# Nanobody variants against a Cyanovirin-N domain-containing protein

The target is a Cyanovirin-N domain-containing protein.

Target sequence: MKTSFIALAMASVSFAAITPDMHQAGLARAPTGKGNVYWHTCGNCKCNASGSREGFTGDSGCMQIDGNIRALGLTRTGSKQTTCSVFTSNNCSGGVAQSVGVGSGTYACTALNQNSGSIRCYYNA

Starting nanobody, numbered sequentially along the chain: QLQLVESGGGLVQAGGSMRLSCAASRNITDYWVGWHRQAPGKQRELVAKIFYEIPIMADSVKGRFTISRDNTKNTVYLQMNSLKVEDTAVYYCAAGGEPDDWDYWGQGTQVTVSS

Co-folded model of the target and the binder:
């Protein structure tokens, strides 16, 4: 696992007081980071997600969602801007009907403001 | 080091309900926490996972199982309803910083569903 994947090949020590033992040294080292998106039929993100796309490191590509989706949950594991454009079409065509994103934290839940047919998400600088 | 301890397993009749608990040794607010299960002769599979308020359930348990958390107790729950014999397995709690990469595991609790 890790992380030893790790650059710790240099010099001998990392600067975060991390050691891999029976698990992961120093808790998580932030690797490249990823965005994740989840879609929900409720107006919040507390019901079971109806679908998801996890681990996008750039452009997720267009994802079709059905018209009964009422909220998106976005998470990230790194620090880059993580956003989704929401479309009324089912193929990400036409104008962006709504943009949603993670603010200063690692998680955001955003209610959708109208019936929507597709989304396209980005994890980028 | 984060430690996870499962409890609540046991024997239950088909159609019944059971709640599993996963107690963490420290704050898990920023972790993905998931329930996995392994039936005899089968590979371990994800049953449900949760991050903040976002629950994700495997298709095989949607509508029957619910995952929830109580951050004041550092505990995650799996409520299992309408249990079937094929739900018989050892259930493991796991946690990690990514939704599909589990760094910490509990030792498991047996769930046996009798017909």
């Amino acid at each position: 696992m890790k992380t030893s994947f790790i650059a710790l090949a240099m010099a001998s020590v990392s600067f975060a007081a991390i050691t891999p033992d029976m698990h992961q040294a120093g808790l998580a080292r932030a690797p490249t980071g990823k965005g994740n998106v989840y879609w929900h039929t409720c107006g919040n993100c507390k019901c079971n997600a109806s679908g998801s796309r996890e681990g996008f490191t750039g452009d997720s590509g267009c994802m079709q969602i059905d018209g009964n989706i009422r909220a998106l949950g976005l998470t990230r594991t790194g620090s880059k801007q993580t956003t989704c454009s929401v479309f009324t079409s089912n193929n990400c065509s036409g104008g962006v009907a709504q943009s949603v994103g993670v603010g200063s934290g690692t998680y955001a839940c955003t209610a959708l403001n109208q019936n929507s047919g597709s989304i396209r998400c980005y994890y980028n600088a | 080091q984060l430690q996870l301890v499962e409890s609540g397993g046991g024997l239950v009749q088909a159609g019944g309900s059971m709640r599993l608990s996963c107690a963490a040794s420290r704050n898990i607010t920023d972790y993905w926490v998931g329930w996995h299960r392994q039936a005899p002769g089968k590979q371990r599979e994800l049953v449900a996972k949760i991050f903040y308020e976002i629950p994700i359930m495997a298709d095989s348990v949607k509508g029957r199982f619910t995952i929830s958390r109580d951050n004041t107790k550092n505990t995650v729950y799996l409520q299992m309803n309408s249990l079937k014999v094929e739900d018989t397995a050892v259930y493991y709690c796991a946690a990690g910083g990514e939704p599909d990469d589990w760094d910490y595991w509990g030792q498991g609790t047996q769930v046996t569903v009798s017909s």

All structures and effects described here are a model's predictions, plausible but not confirmed by measurement.

## Round 1: P99G

P99G, in the binder's CDR3, is predicted to weaken binding greatly. The starting proline rests against target E54, whereas the glycine variant cannot be placed reliably on the target. Glycine removes the ring and frees the backbone, so the loop may lose both packing and shape. The starting design remains the running best.

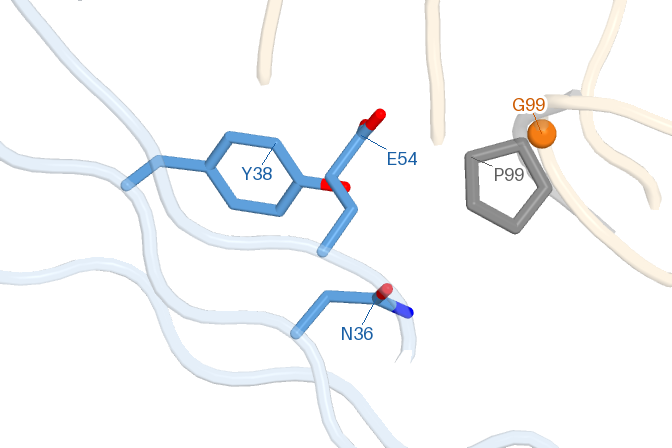
P99G, with the old residue in gray, the new one in orange and target N36, Y38 and E54 in blue. Throughout, dashed lines are the polar contacts of just the one model drawn; the discussion ignores those that don't recur across predictions.

## Round 2: P55I

The CDR2 mutation P55I leaves predicted affinity about the same and is not kept. Proline lies against target K46 and C47, while isoleucine leans on target N48, and both keep a backbone hydrogen bond with target A49. As the binder shifts, its E98 reaches target T77, but its I54 and M57 leave target G73 and N48, respectively. These gains and losses may cancel.

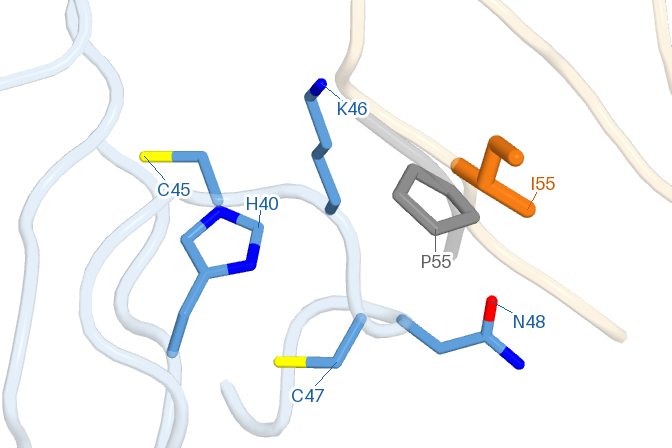
P55I beside target H40, K46, C47 and N48.

## Round 3: E53F

With E53F in CDR2, the nanobody is predicted to bind worse. The glutamate fits against target C45, K46 and Y107 and hydrogen bonds to Y107. The variant has no dependable binding geometry, perhaps because this site favors a flexible, polar side chain over a rigid, nonpolar ring.

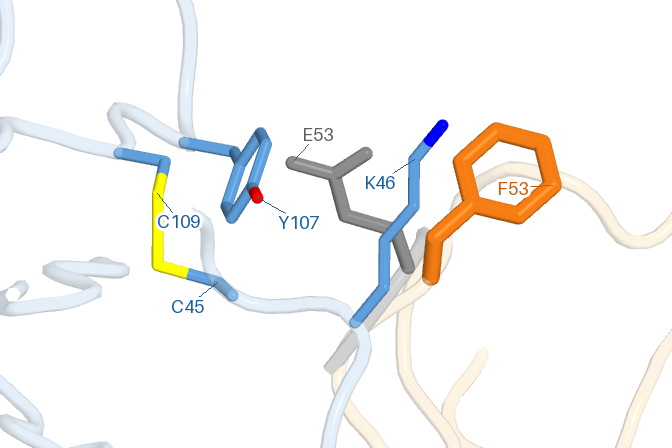
E53F laid onto the earlier pose, with target C45, K46 and Y107.

## Round 4: D100K

Reversing a CDR3 charge with D100K is predicted to be harmless, but brings no gain and is dropped. The aspartate sits near target E54, another negative residue, and lysine makes contact with that glutamate. Although the new pairing looks more favorable, the result suggests that the original repulsion costs little.

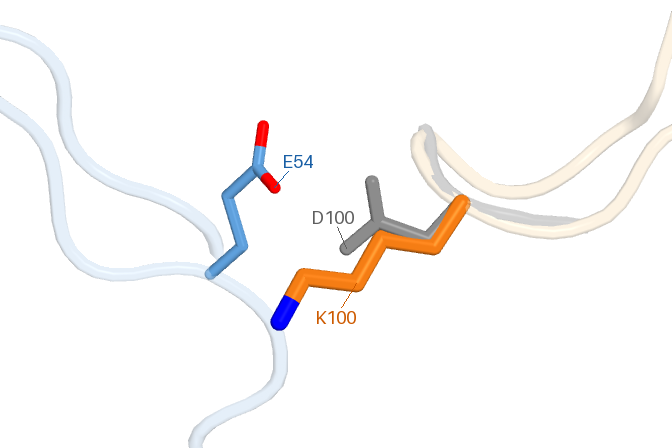
D100K next to target E54.

## Round 5: I56Y

I56Y, in CDR2, underperforms badly in silico. Isoleucine sits against the side of target Y38, and with tyrosine in its place the model finds no convincing complex. The larger side chain probably needs more room than this spot offers.

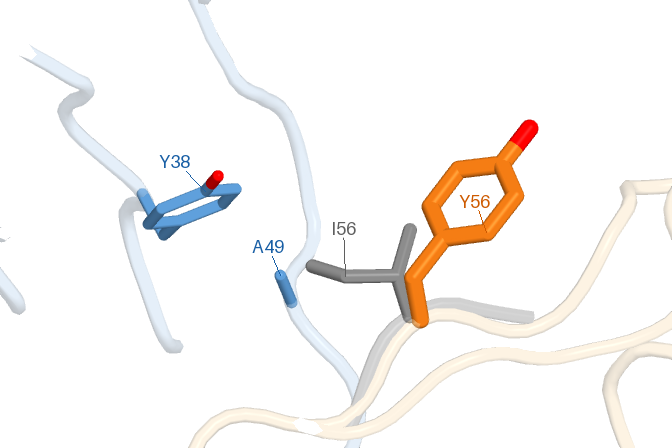
I56Y laid onto the earlier pose, with target Y38 and A49.

## Round 6: P99D

Predicted affinity is far lower with P99D. The CDR3 proline that touches target E54 is gone, and the binder's placement becomes uncertain. Aspartate could repel E54, but uncharged glycine also does poorly, so loss of the proline ring is the simpler shared explanation.

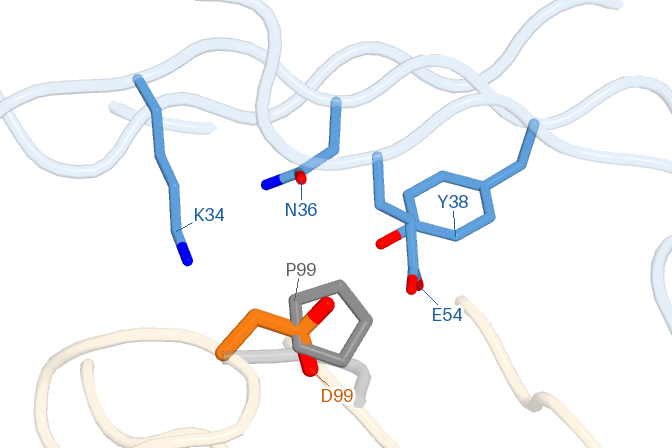
P99D with target K34, N36, Y38 and E54.

## Round 7: R26N

R26N, in CDR1, makes essentially no difference to predicted binding and is not carried forward. Neither arginine nor the shorter, neutral asparagine holds a lasting contact with the target, so the positive charge appears dispensable.

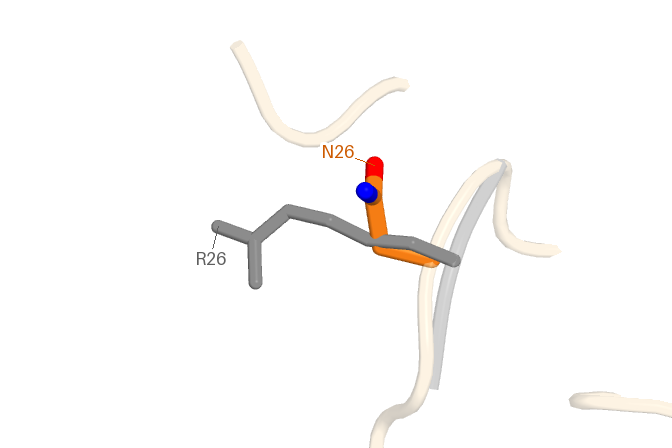
R26N with the old binder laid onto the new pose and no target residue near enough to draw.

## Round 8: Y52R

The CDR2 variant Y52R is predicted to bind about as well as the running best, which keeps its tyrosine. Both residues lie against target Y107. Arginine's long chain and flat guanidinium group can cover an aromatic ring, which may let it stand in for tyrosine.

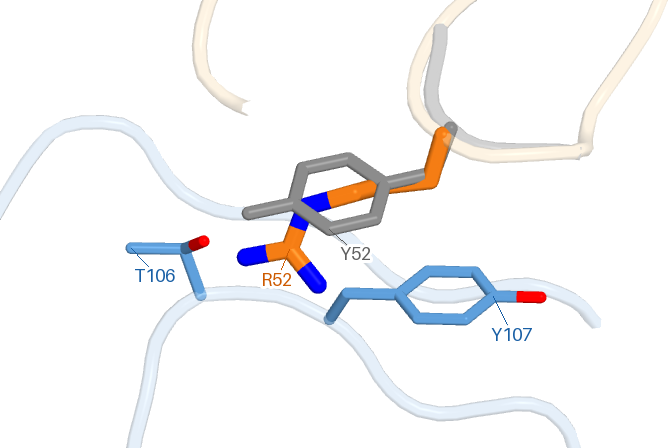
Y52R beside target T106 and Y107.

## Round 9: E98W

E98W is predicted to be very harmful. This CDR3 glutamate forms a salt bridge with target K34, while the tryptophan variant settles into no clear pose. Lost charge pairing, added bulk or both could be responsible.

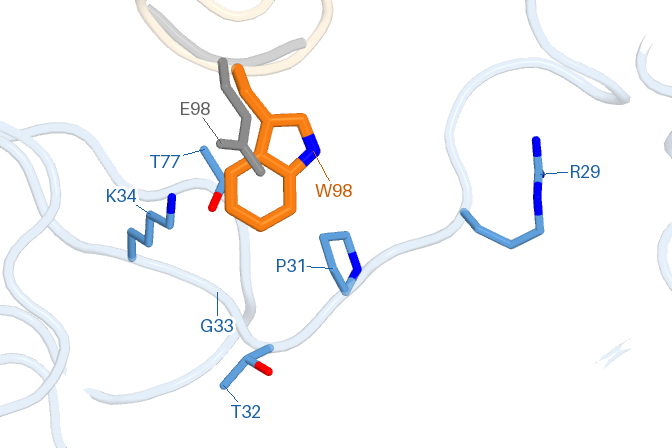
E98W laid onto the earlier pose, with target residues including K34 and T77.

## Round 10: R26I

Predicted affinity holds steady with R26I, and the mutation is set aside. Like arginine, isoleucine does not consistently reach the target. Charged, polar and hydrophobic residues all fare alike, suggesting that this CDR1 position contributes little to the interface.

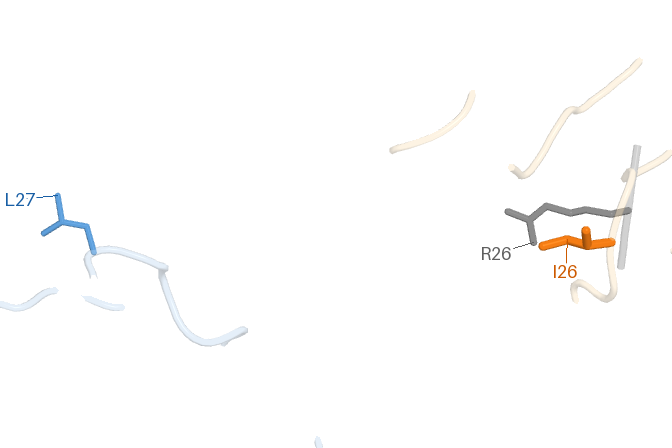
R26I with target L27.

## Round 11: P55S

P55S is predicted to strengthen binding, and this variant becomes the running best. Serine trades proline's packing against target K46 and C47 for a hydrogen bond to target N48, while the backbone bond to target A49 persists. Isoleucine also reaches N48 without a gain, so the benefit plausibly comes from giving the asparagine a small polar partner in CDR2.

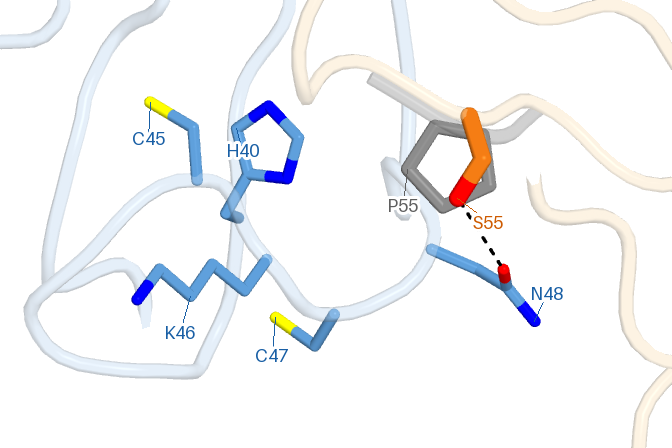
P55S beside target H40, K46, C47 and N48.

## Round 12: G97R

Adding G97R in CDR3 gives much higher predicted affinity, so the running best now carries P55S and G97R. Glycine only grazes target T77, and arginine does the same, although the binder's pose changes. The contacts do not explain this large gain.

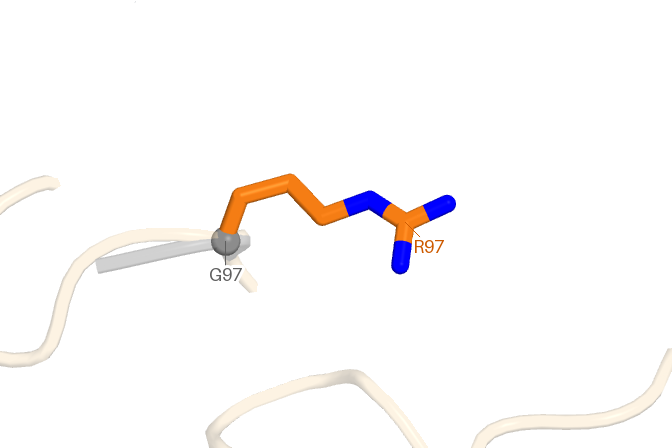
G97R with the old binder laid onto the new pose and no target residue near enough to draw.

## Round 13: E53I

The E53I variant is predicted to bind far worse than the running best. Glutamate contacts target K46 and Y107 and hydrogen bonds to the latter, whereas isoleucine touches target C45 and Y107 without that bond. The binder also moves, and its E98 loses a hydrogen bond to target T77. Together with E53F, this suggests that nonpolar packing cannot replace the glutamate.

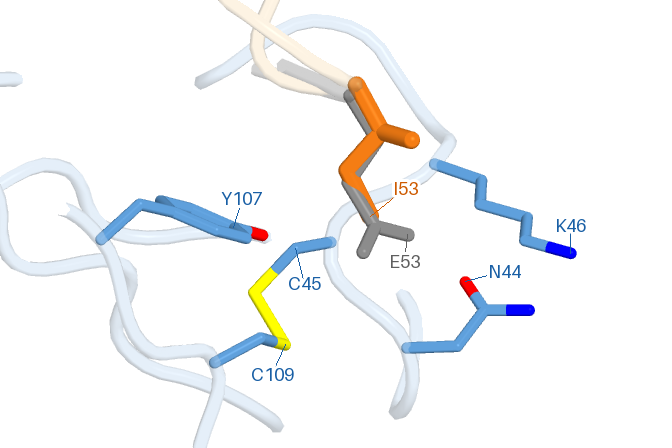
E53I with target N44, C45, K46 and Y107.

## Round 14: K49Y

K49Y, in CDR2, sharply lowers predicted affinity. The lysine forms a salt bridge with target E54, and the tyrosine variant yields no trustworthy arrangement of the two proteins. A neutral ring cannot supply that charge pair, which probably helps anchor the binder.

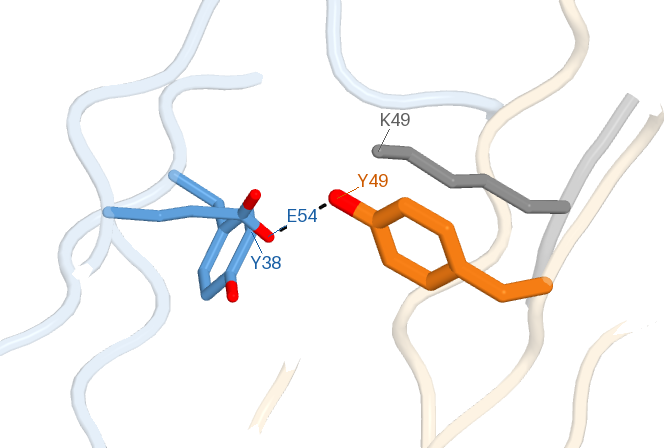
K49Y beside target Y38 and E54.

## Round 15: M57F

In silico, M57F underperforms the running best by a wide margin. Both CDR2 side chains rest on target N48, but the pose shifts and binder F51 picks up target T106. These contacts do not account for the drop, though a stiff ring may fit less easily than flexible methionine.

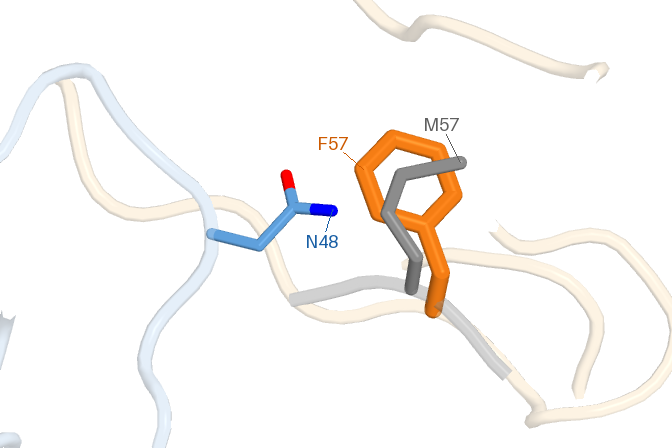
M57F next to target N48.

## Round 16: W32D

The CDR1 mutation W32D is predicted to weaken binding severely. Tryptophan presses against target Y38, whereas the aspartate variant has no well-defined position on the target. A short, charged side chain is probably a poor substitute for that broad aromatic surface.

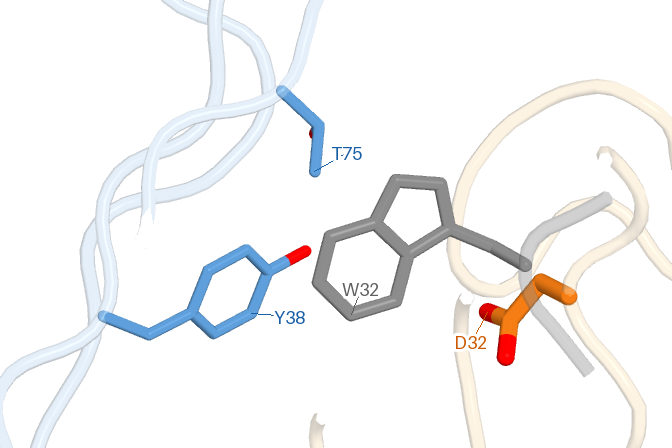
W32D with target Y38 and T75.

## Round 17: I56T

I56T is predicted to be helpful and joins P55S and G97R in the running best. Threonine keeps isoleucine's contact with target Y38 as the binder repositions. It is branched like isoleucine but smaller and more polar. Given the poor result with tyrosine, a compact residue may let CDR2 seat more comfortably.

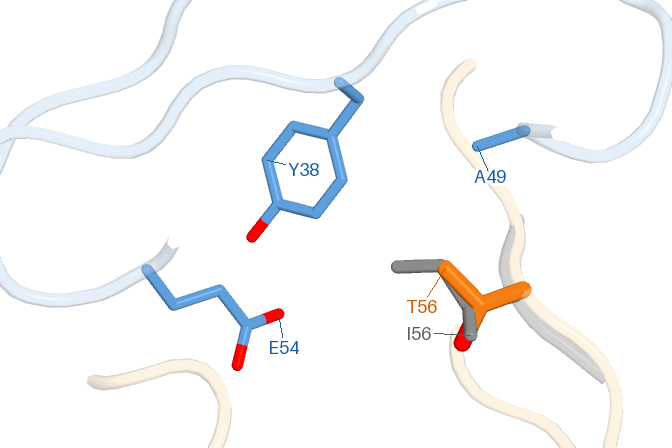
I56T beside target Y38, A49 and E54.

## Round 18: D100S

D100S has no appreciable effect on predicted affinity and is not kept. In the running best, this CDR3 aspartate has no persistent target contact, and serine merely brushes target E54. As with D100K, the charge here seems to matter little.

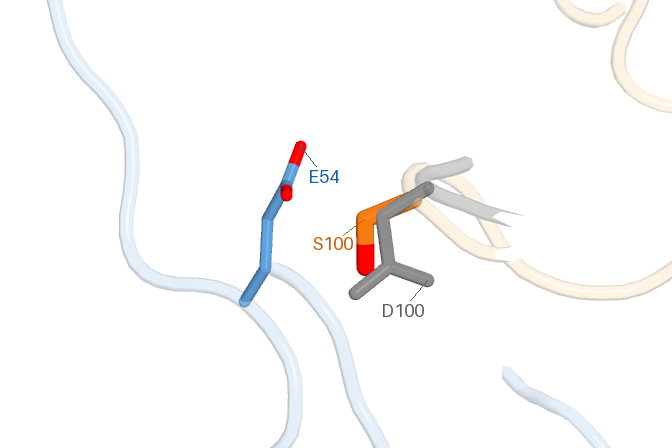
D100S next to target E54.

## The design with P55S, I56T and G97R

The best design overall combines these three mutations and is predicted to bind far better than the starting nanobody, with a confidently modelled interface.

Final sequence: QLQLVESGGGLVQAGGSMRLSCAASRNITDYWVGWHRQAPGKQRELVAKIFYEISTMADSVKGRFTISRDNTKNTVYLQMNSLKVEDTAVYYCAAGREPDDWDYWGQGTQVTVSS

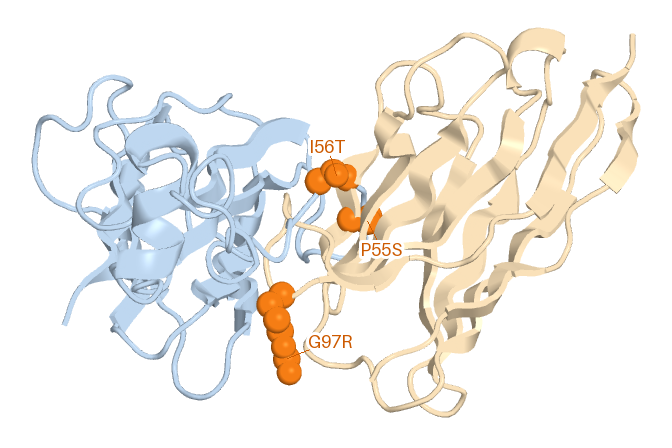
The whole final complex, with the target in pale blue, the binder in pale orange and the side chains changed by P55S, I56T and G97R as orange spheres.

## What the predictions favor

CDR2 carries much of the modelled interface. Binder F51 covers target T75 and T106, while binder Y52, E53 and I54 gather around target Y107. Target Y38 is met by binder I54, T56 and, from CDR1, W32. The predictions favor a large aromatic at binder position 32 and a compact residue such as threonine at 56, while position 52 accepts tyrosine or arginine.

The favored polar residues are lysine at binder position 49 to pair with target E54, glutamate at 53, and serine at 55 to hydrogen bond with target N48. Binder D30 also bonds to target T106 and binder D103 touches target K2, though neither position is tested.

In CDR3, the predictions prefer arginine to glycine at 97, for unclear reasons. They also favor keeping E98, which hydrogen bonds to target T77 in the final complex, and P99, which lies against target N36 and E54. Binder positions 26 and 100 tolerate the substitutions tried.

The binder changes to avoid, on these predictions, are aromatic rings at 49, 56, 57 or 98, hydrophobic residues at 53, aspartate at 32, and loss of the proline at 99.